Tuning a minibinder against a Rieske domain

A tryptophan, with its broad ring and single hydrogen-bond donor, is the most distinctive residue at this site on a Rieske domain-containing protein from Pirellulaceae. It sits on a strand, near loops carrying methionine, histidine and several small residues.

The target, possibly one domain of the full protein: MSPFFPIANEADLPEHGGRLVVVDEAWIGIFQTPQGIFAIDAMCPHAGANLAKGDVCDGILFCPVHLWRFRLSDGRYLDADMERFNLSTYEVQVVDGAIHVALPKEPKSVRLV

The starting design, an 85-residue minibinder: SKLERIFKKAQFLFSTYALEKGIEPENQGELDAEELAEIIREKLKGEASKEEIKKGLEMLKKVYEENPGYEIGAEFVEKLLKVFN

The predicted pose of the binder on its target:
Amino acid sequence: MSPFFPIANEADLPEHGGRLVVVDEAWIGIFQTPQGIFAIDAMCPHAGANLAKGDVCDGILFCPVHLWRFRLSDGRYLDADMERFNLSTYEVQVVDGAIHVALPKEPKSVRLV
Amino acid sequence: SKLERIFKKAQFLFSTYALEKGIEPENQGELDAEELAEIIREKLKGEASKEEIKKGLEMLKKVYEENPGYEIGAEFVEKLLKVFN
Repeated sequence: MSPFFPIANEADLPEHGGRLVVVDEAWIGIFQTPQGIFAIDAMCPHAGANLAKGDVCDGILFCPVHLWRFRLSDGRYLDADMERFNLSTYEVQVVDGAIHVALPKEPKSVRLV
Repeated sequence: SKLERIFKKAQFLFSTYALEKGIEPENQGELDAEELAEIIREKLKGEASKEEIKKGLEMLKKVYEENPGYEIGAEFVEKLLKVFN
């Protein structure tokens, strides 16, 4: 069971779209939606676009550059049956307004963007 | 492979540098290639030789050249390659 570490606050999240947090050498995009708060690898597998800038509609995240579609709840790439394009996801817990994600170890650097 | 790992780290470093400077993709020509080259050299010190890093950057340039909307980024990677000499 991976431990949880705080990386952002609920107050940091936009009403629409996501917020990018650079955690060590990873881009983590955090999205607040009617279905909950989700955290995903925000570097689009196509060409590295910032998925935190993408639109979200009905739990579907759209890459802002080429409009690739991903399901936020599990990171599934939706435009083809190509598992290698699925986004990694992070388990999320909110504690006293602080958003925690499960990571294998304590991060050395957390930078809200 | 080692080259793929170096390419991915170079992509992360470039993209994060641009992000933290607040520079949108269409304005990446405004970035400081010497500054980014120093960041890359420091972060990859002990992991890769200069030659291996340049090959990773060449892969990044090719990815950008093949993707509409990344032409300015590709031009910047070429500048980066020149200062990485």

Every structure and outcome here is a computed view of the interface, and none comes from a lab measurement.

At the start, the binder's first helix lies across that tryptophan, target Trp27, while the loop after its third helix meets target His46, Ala47, Val65 and His66. All mutations are in the binder, and each mutant is built on and compared with the working design, the best one so far.

Mutant 1. The S15L mutant's affinity is estimated to be higher than that of the starting design. Ser15, on binder helix 1, touches only target Trp27, whereas leucine also reaches target Met43 and Gly48. The extra nonpolar coverage probably explains the gain. S15L is carried forward.

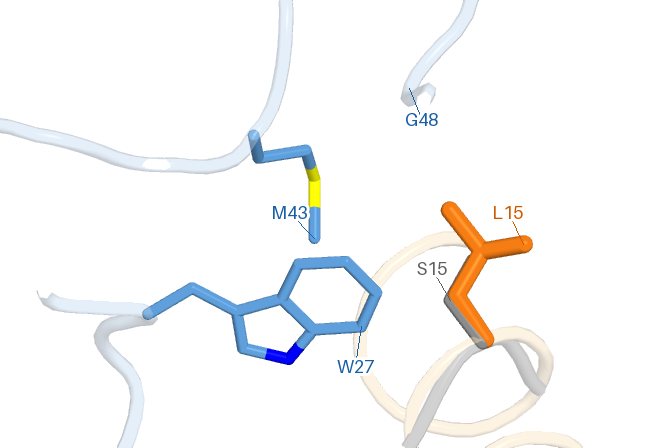
S15L beside target Trp27, Met43 and Gly48, with the old side chain gray, the new one orange and target residues blue. The close-ups each come from a single predicted structure, whose polar contacts are dashed; the text follows the consensus of the predictions, so the two can differ.

Mutant 2. With K9I and V63L, the binder is predicted to bind about as strongly as the working design. Lys9 on binder helix 1 gives up its salt bridge to target Glu25, but binder Lys43 forms one instead, which may compensate. On helix 3, position 63 only grazes target His46 and Ala47 as either valine or leucine. Neither mutation is kept.

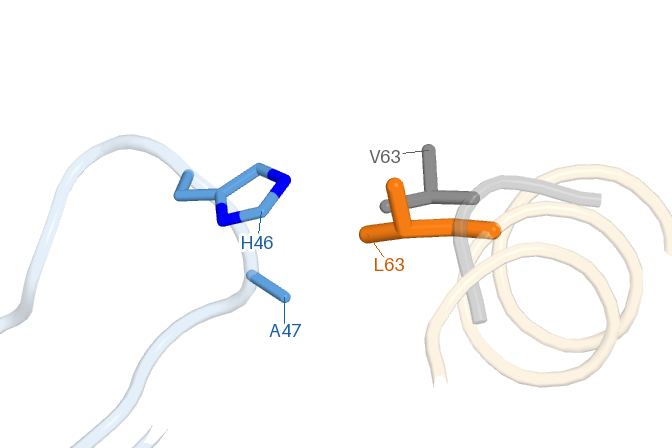
V63L beside target His46 and Ala47.

Mutant 3. Introduced into the working design, F12P produces a large loss in predicted binding. Phe12 on binder helix 1 rests against target Val22, Glu25 and Trp27, and the mutant cannot be placed reliably. Proline removes the ring and tends to disrupt helices, so either effect could be responsible.

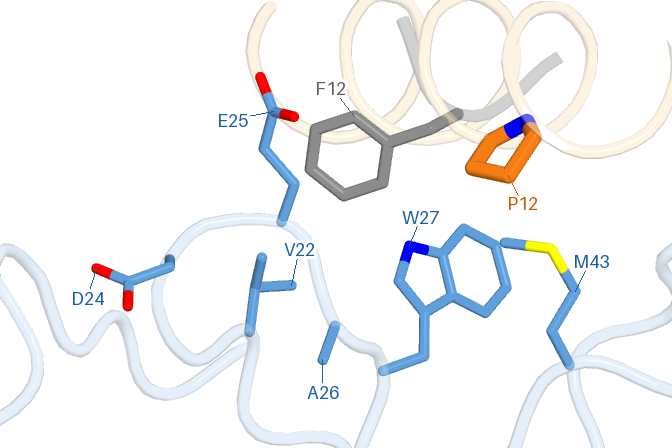
F12P with target Val22, Glu25 and Trp27.

Mutant 4. If F12Y and E20L are introduced, the forecast is weaker binding. The first adds a hydroxyl to the binder's packed ring, and the second removes the helix 1 charge that pairs with target Arg111. No dependable pose emerges, and the two effects cannot be separated.

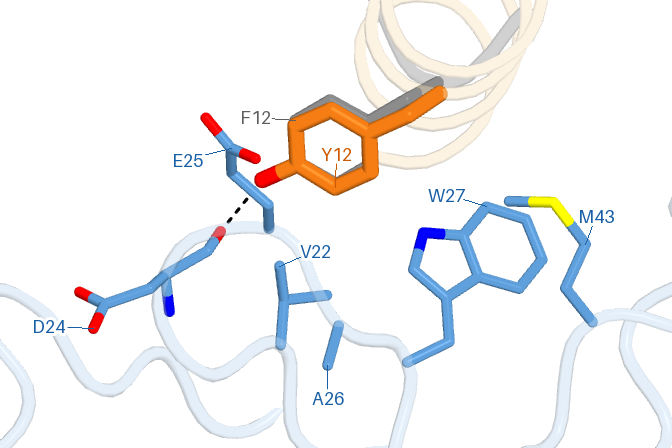
F12Y with target Val22, Glu25 and Trp27.

Mutant 5. The affinity of the E24Y and Y70L mutant is estimated to be lower than the working design's. Both sites are in binder loops: Glu24 pairs with target Lys53, and Tyr70 lies against target Ala47, Val65 and His66. Losing either the charge or the ring could hurt, but the mutant's placement is too uncertain to tell.

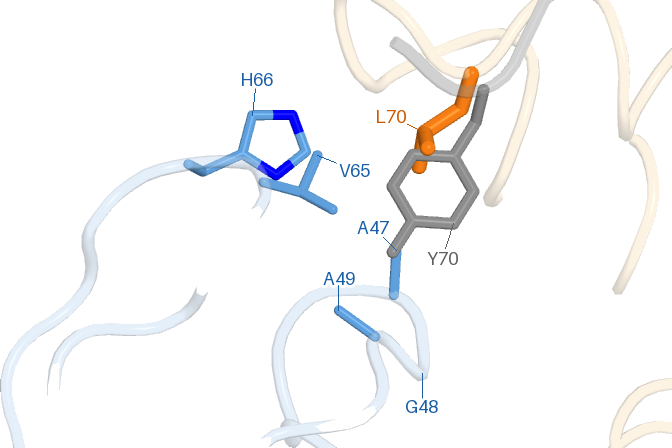
Y70L laid onto the earlier design's pose, near target Ala47, Val65 and His66.

Mutant 6. With Q11Y, the binder is expected to bind more weakly. Gln11 on binder helix 1 leans on target Met43, while tyrosine merely brushes target Ala47 and Gly48. Binder Asn67 also loses its contact with target Ala47. The rigid ring seems a poorer fit against methionine than the flexible glutamine.

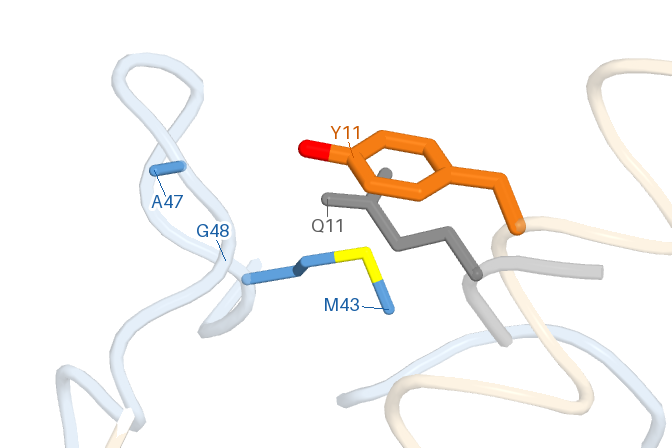
Q11Y beside target Met43, Ala47 and Gly48.

Mutant 7. Together, Q11A and F12V produce a large drop in computed binding. Both shorten helix 1 side chains, one facing target Met43 and the other target Val22, Glu25 and Trp27. The smaller residues probably cannot span that surface, though there is no trustworthy pose to confirm it.

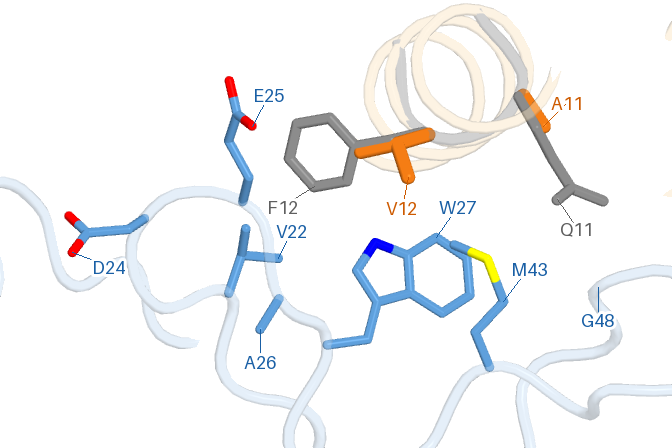
F12V and Q11A laid onto the earlier design's pose, near target Val22, Trp27 and Met43.

Mutant 8. If Y64F is introduced, the prediction is essentially no change. Tyr64 on binder helix 3 contacts target Ala47, which phenylalanine only skims, and binder Asn67 picks up a contact with target His66. The hydroxyl appears to matter little, and the working design keeps its tyrosine.

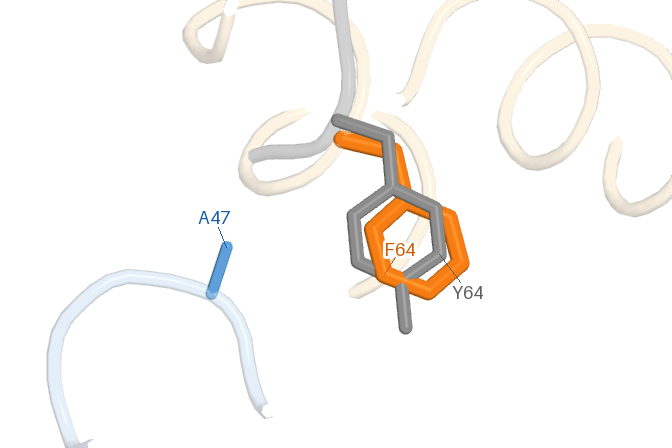
Y64F beside target Ala47.

Mutant 9. The P68Y mutant's estimated affinity is close to that of the working design. Binder loop residue Pro68 makes a backbone hydrogen bond to target His66, whereas tyrosine settles against target Phe85. The binder shifts, and its Asn67 loses a hydrogen bond to target His46. Gains and losses seem to cancel, and the mutation is not kept.

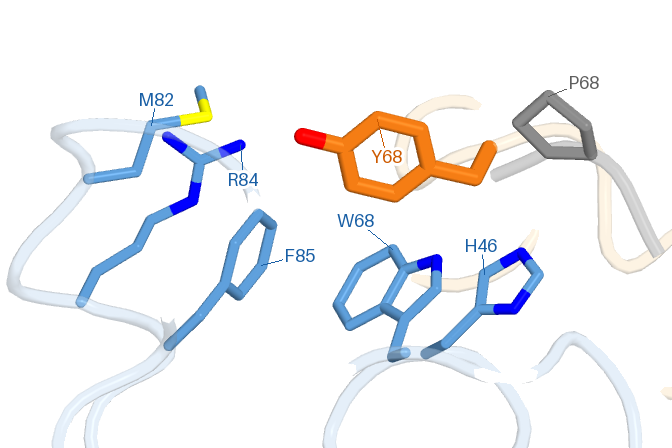
P68Y with the old binder laid onto the new pose, near target His46, Trp68 and Phe85.

Mutant 10. With K9Y and F12Y, the binder is predicted to bind far more weakly. It loses the lysine that pairs with target Glu25 and gains a hydroxyl on the ring facing target Val22 and Trp27. No reliable pose results. Both mutants containing F12Y have fared poorly, which casts suspicion on it, but neither isolates it.

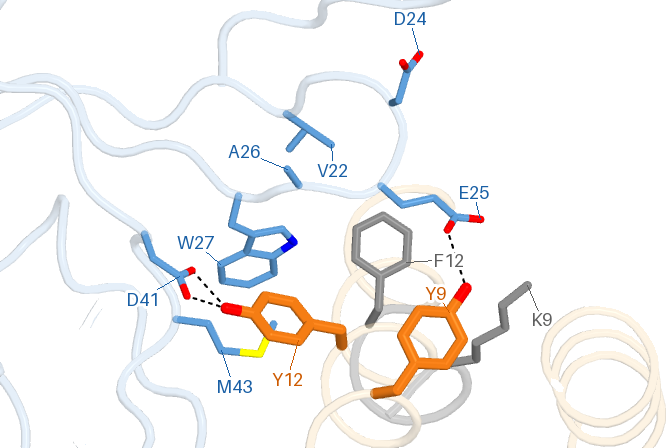
F12Y and K9Y with target Val22, Glu25 and Trp27.

Mutant 11. Introduced together, L19N and V63Y produce a loss in modelled binding. Leu19 on binder helix 1 covers target Leu20, Trp27 and Val113, of which asparagine retains only Trp27. The new Tyr63 just brushes target Pro45. The binder shifts, bringing its Pro25 onto target Ala47 and Val65. Lost hydrophobic packing may outweigh that gain, though either mutation could be at fault.

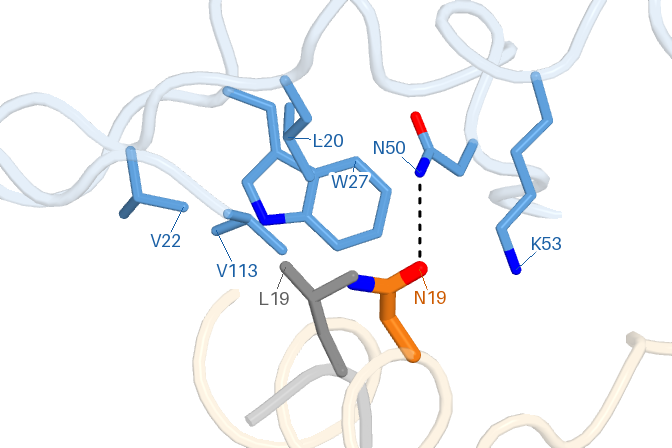
L19N with target Leu20, Trp27 and Val113.

Mutant 12. If F12L is introduced, the predicted result is severe impairment. Leucine is hydrophobic and comfortable in a helix, yet this mutant has no convincing placement. That suggests target Val22, Glu25 and Trp27 call for the size and flat shape of phenylalanine.

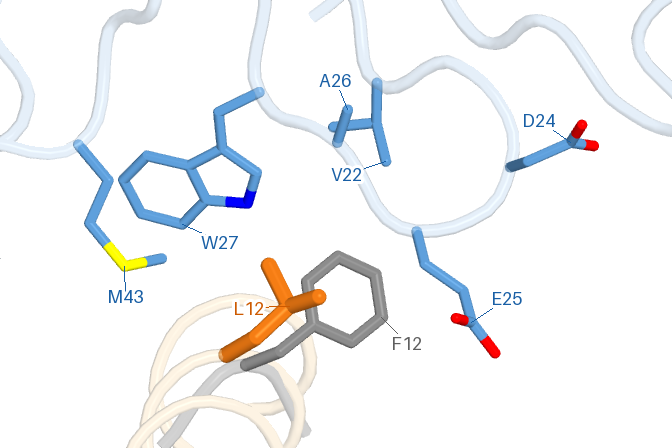
F12L with target Val22, Glu25 and Trp27.

Mutant 13. The L15I mutant's affinity is estimated to be far below the working design's. Binder Leu15 fits against target Trp27, Met43 and Gly48, but its isomer leaves the pose unresolved. Isoleucine branches next to the backbone, which may crowd the spot where helix and target meet.

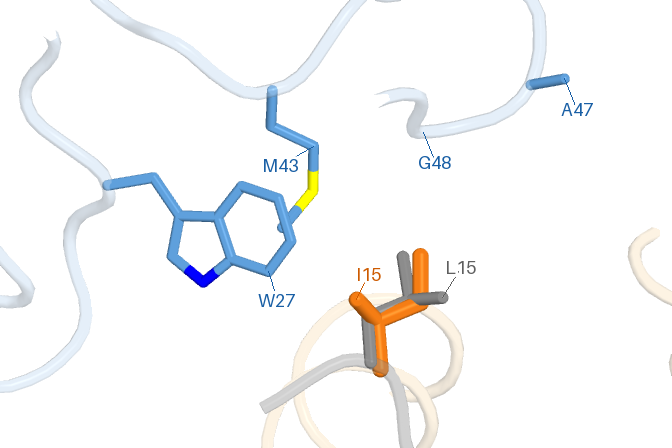
L15I beside target Trp27, Met43 and Gly48.

Mutant 14. With L15N and V63Y, the binder is predicted to bind far more strongly. Its Asn15 keeps contact with target Trp27 and Met43 but not Gly48. Where valine hardly reached the target, Tyr63 now hydrogen-bonds to the backbone of target Pro45. The pose shifts, setting binder Pro25 against target Ala47, Ala49 and Val65, while binder Leu19 leaves target Val113. V63Y made no such bond in mutant 11, so its value probably depends on the residues around it. Both mutations enter the working design.

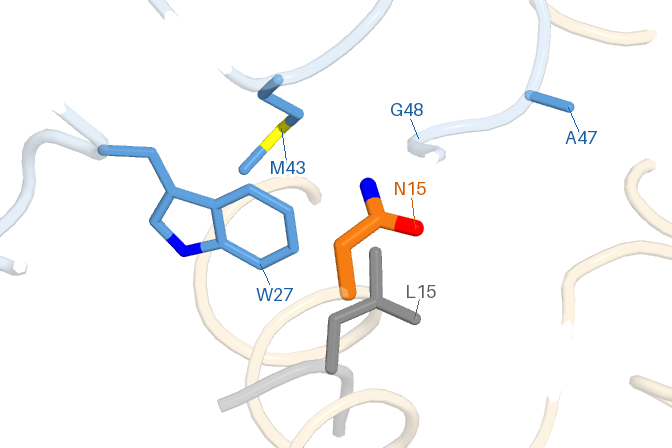
L15N beside target Trp27, Met43 and Gly48.

Mutant 15. Introduced into this new working design, N15F and N67E produce no net change in predicted binding. Phenylalanine adds target Ala47 and Gly48 to the contacts at position 15. In the binder loop, Asn67 hydrogen-bonds to target Arg84 and the backbone of target Pro45 and His46, while glutamate manages only a backbone hydrogen bond to Arg84. Extra packing may offset the lost bonds. Neither mutation is kept.

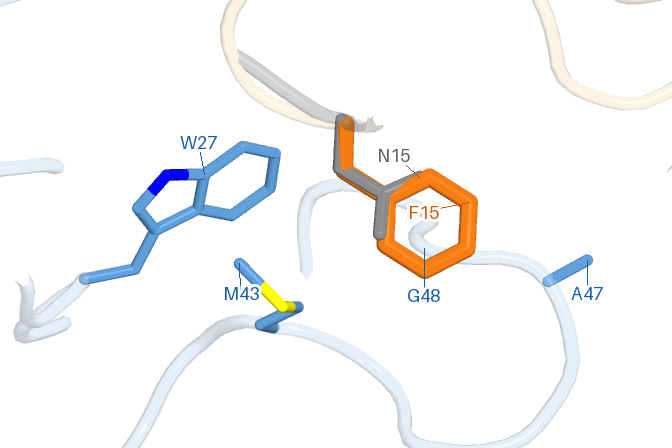
N15F beside target Trp27, Met43, Ala47 and Gly48.

Mutant 16. If Y63I is introduced, binding is expected to fall sharply. Isoleucine touches target Ala47 but has no hydroxyl to offer the backbone of target Pro45. The binder shifts, its Asn15 leaving target Met43 and its Pro25 leaving target Ala47 and Ala49. This single change suggests that Tyr63 anchors the working design's pose.

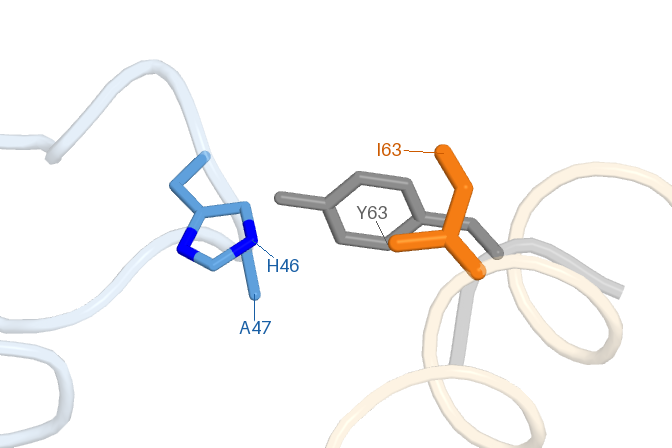
Y63I with the old binder laid onto the new pose, near target His46 and Ala47.

Mutant 17. The N15H and N67A mutant's affinity is estimated to be lower than the working design's. Histidine holds on to target Trp27 and Met43 and adds Gly48. Alanine only grazes target His46, giving up asparagine's hydrogen bonds and its contact with target Phe85, and binder Glu66 loses a backbone bond to target Arg84. The stripped loop is the likelier cause, though the mutations are not tested separately.

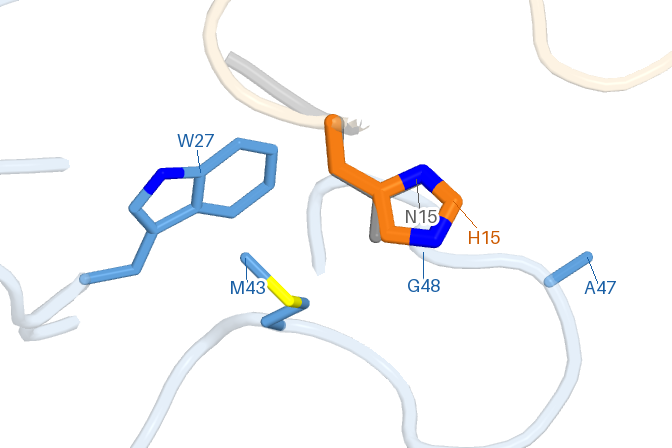
N15H beside target Trp27, Met43 and Gly48.

The best design overall is mutant 14, which differs from the start by S15N and V63Y. It has a confidently modelled interface and is predicted to bind far better than the starting design.

Its sequence: SKLERIFKKAQFLFNTYALEKGIEPENQGELDAEELAEIIREKLKGEASKEEIKKGLEMLKKYYEENPGYEIGAEFVEKLLKVFN

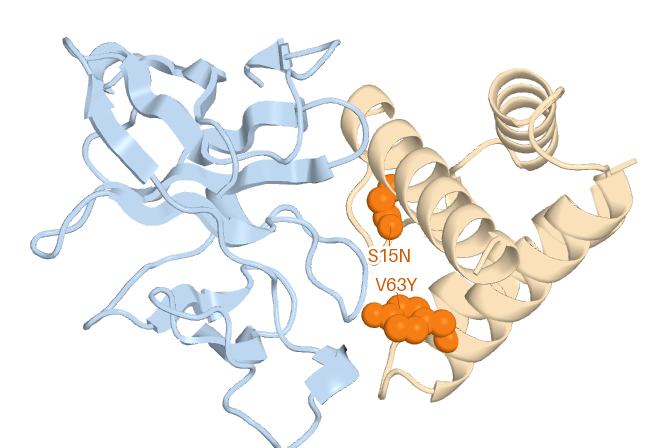
The whole final complex, with the target pale blue, the binder pale orange and the side chains that differ from the start as orange spheres.

So what does this target want? The predictions favor a helix that covers target Trp27 and its neighbors. Phenylalanine at binder position 12 looks central, since every mutant replacing it does worse. Around it, binder Gln11 meets target Met43, binder Thr16 hydrogen-bonds to target Trp27, and binder Leu19 lies against the same ring. Position 15 needs a side chain that reaches target Trp27 and Met43, as leucine does, or asparagine alongside binder Tyr63. Binder Lys9 and Glu20 pair with target Glu25 and Arg111, though neither is tested alone and the first may be replaceable.

At the target's Pro45 and His46, the predictions favor side chains that hydrogen-bond to the backbone: tyrosine at binder position 63 and, less certainly, asparagine at 67. Binder Pro25 and Tyr70 add packing around target Ala47. The models argue against proline or aliphatic residues at binder position 12, tyrosine at 11, and isoleucine at 15 or 63. On the weaker evidence of paired mutations, they also discourage tyrosine at 12, asparagine at 19 and alanine at 67.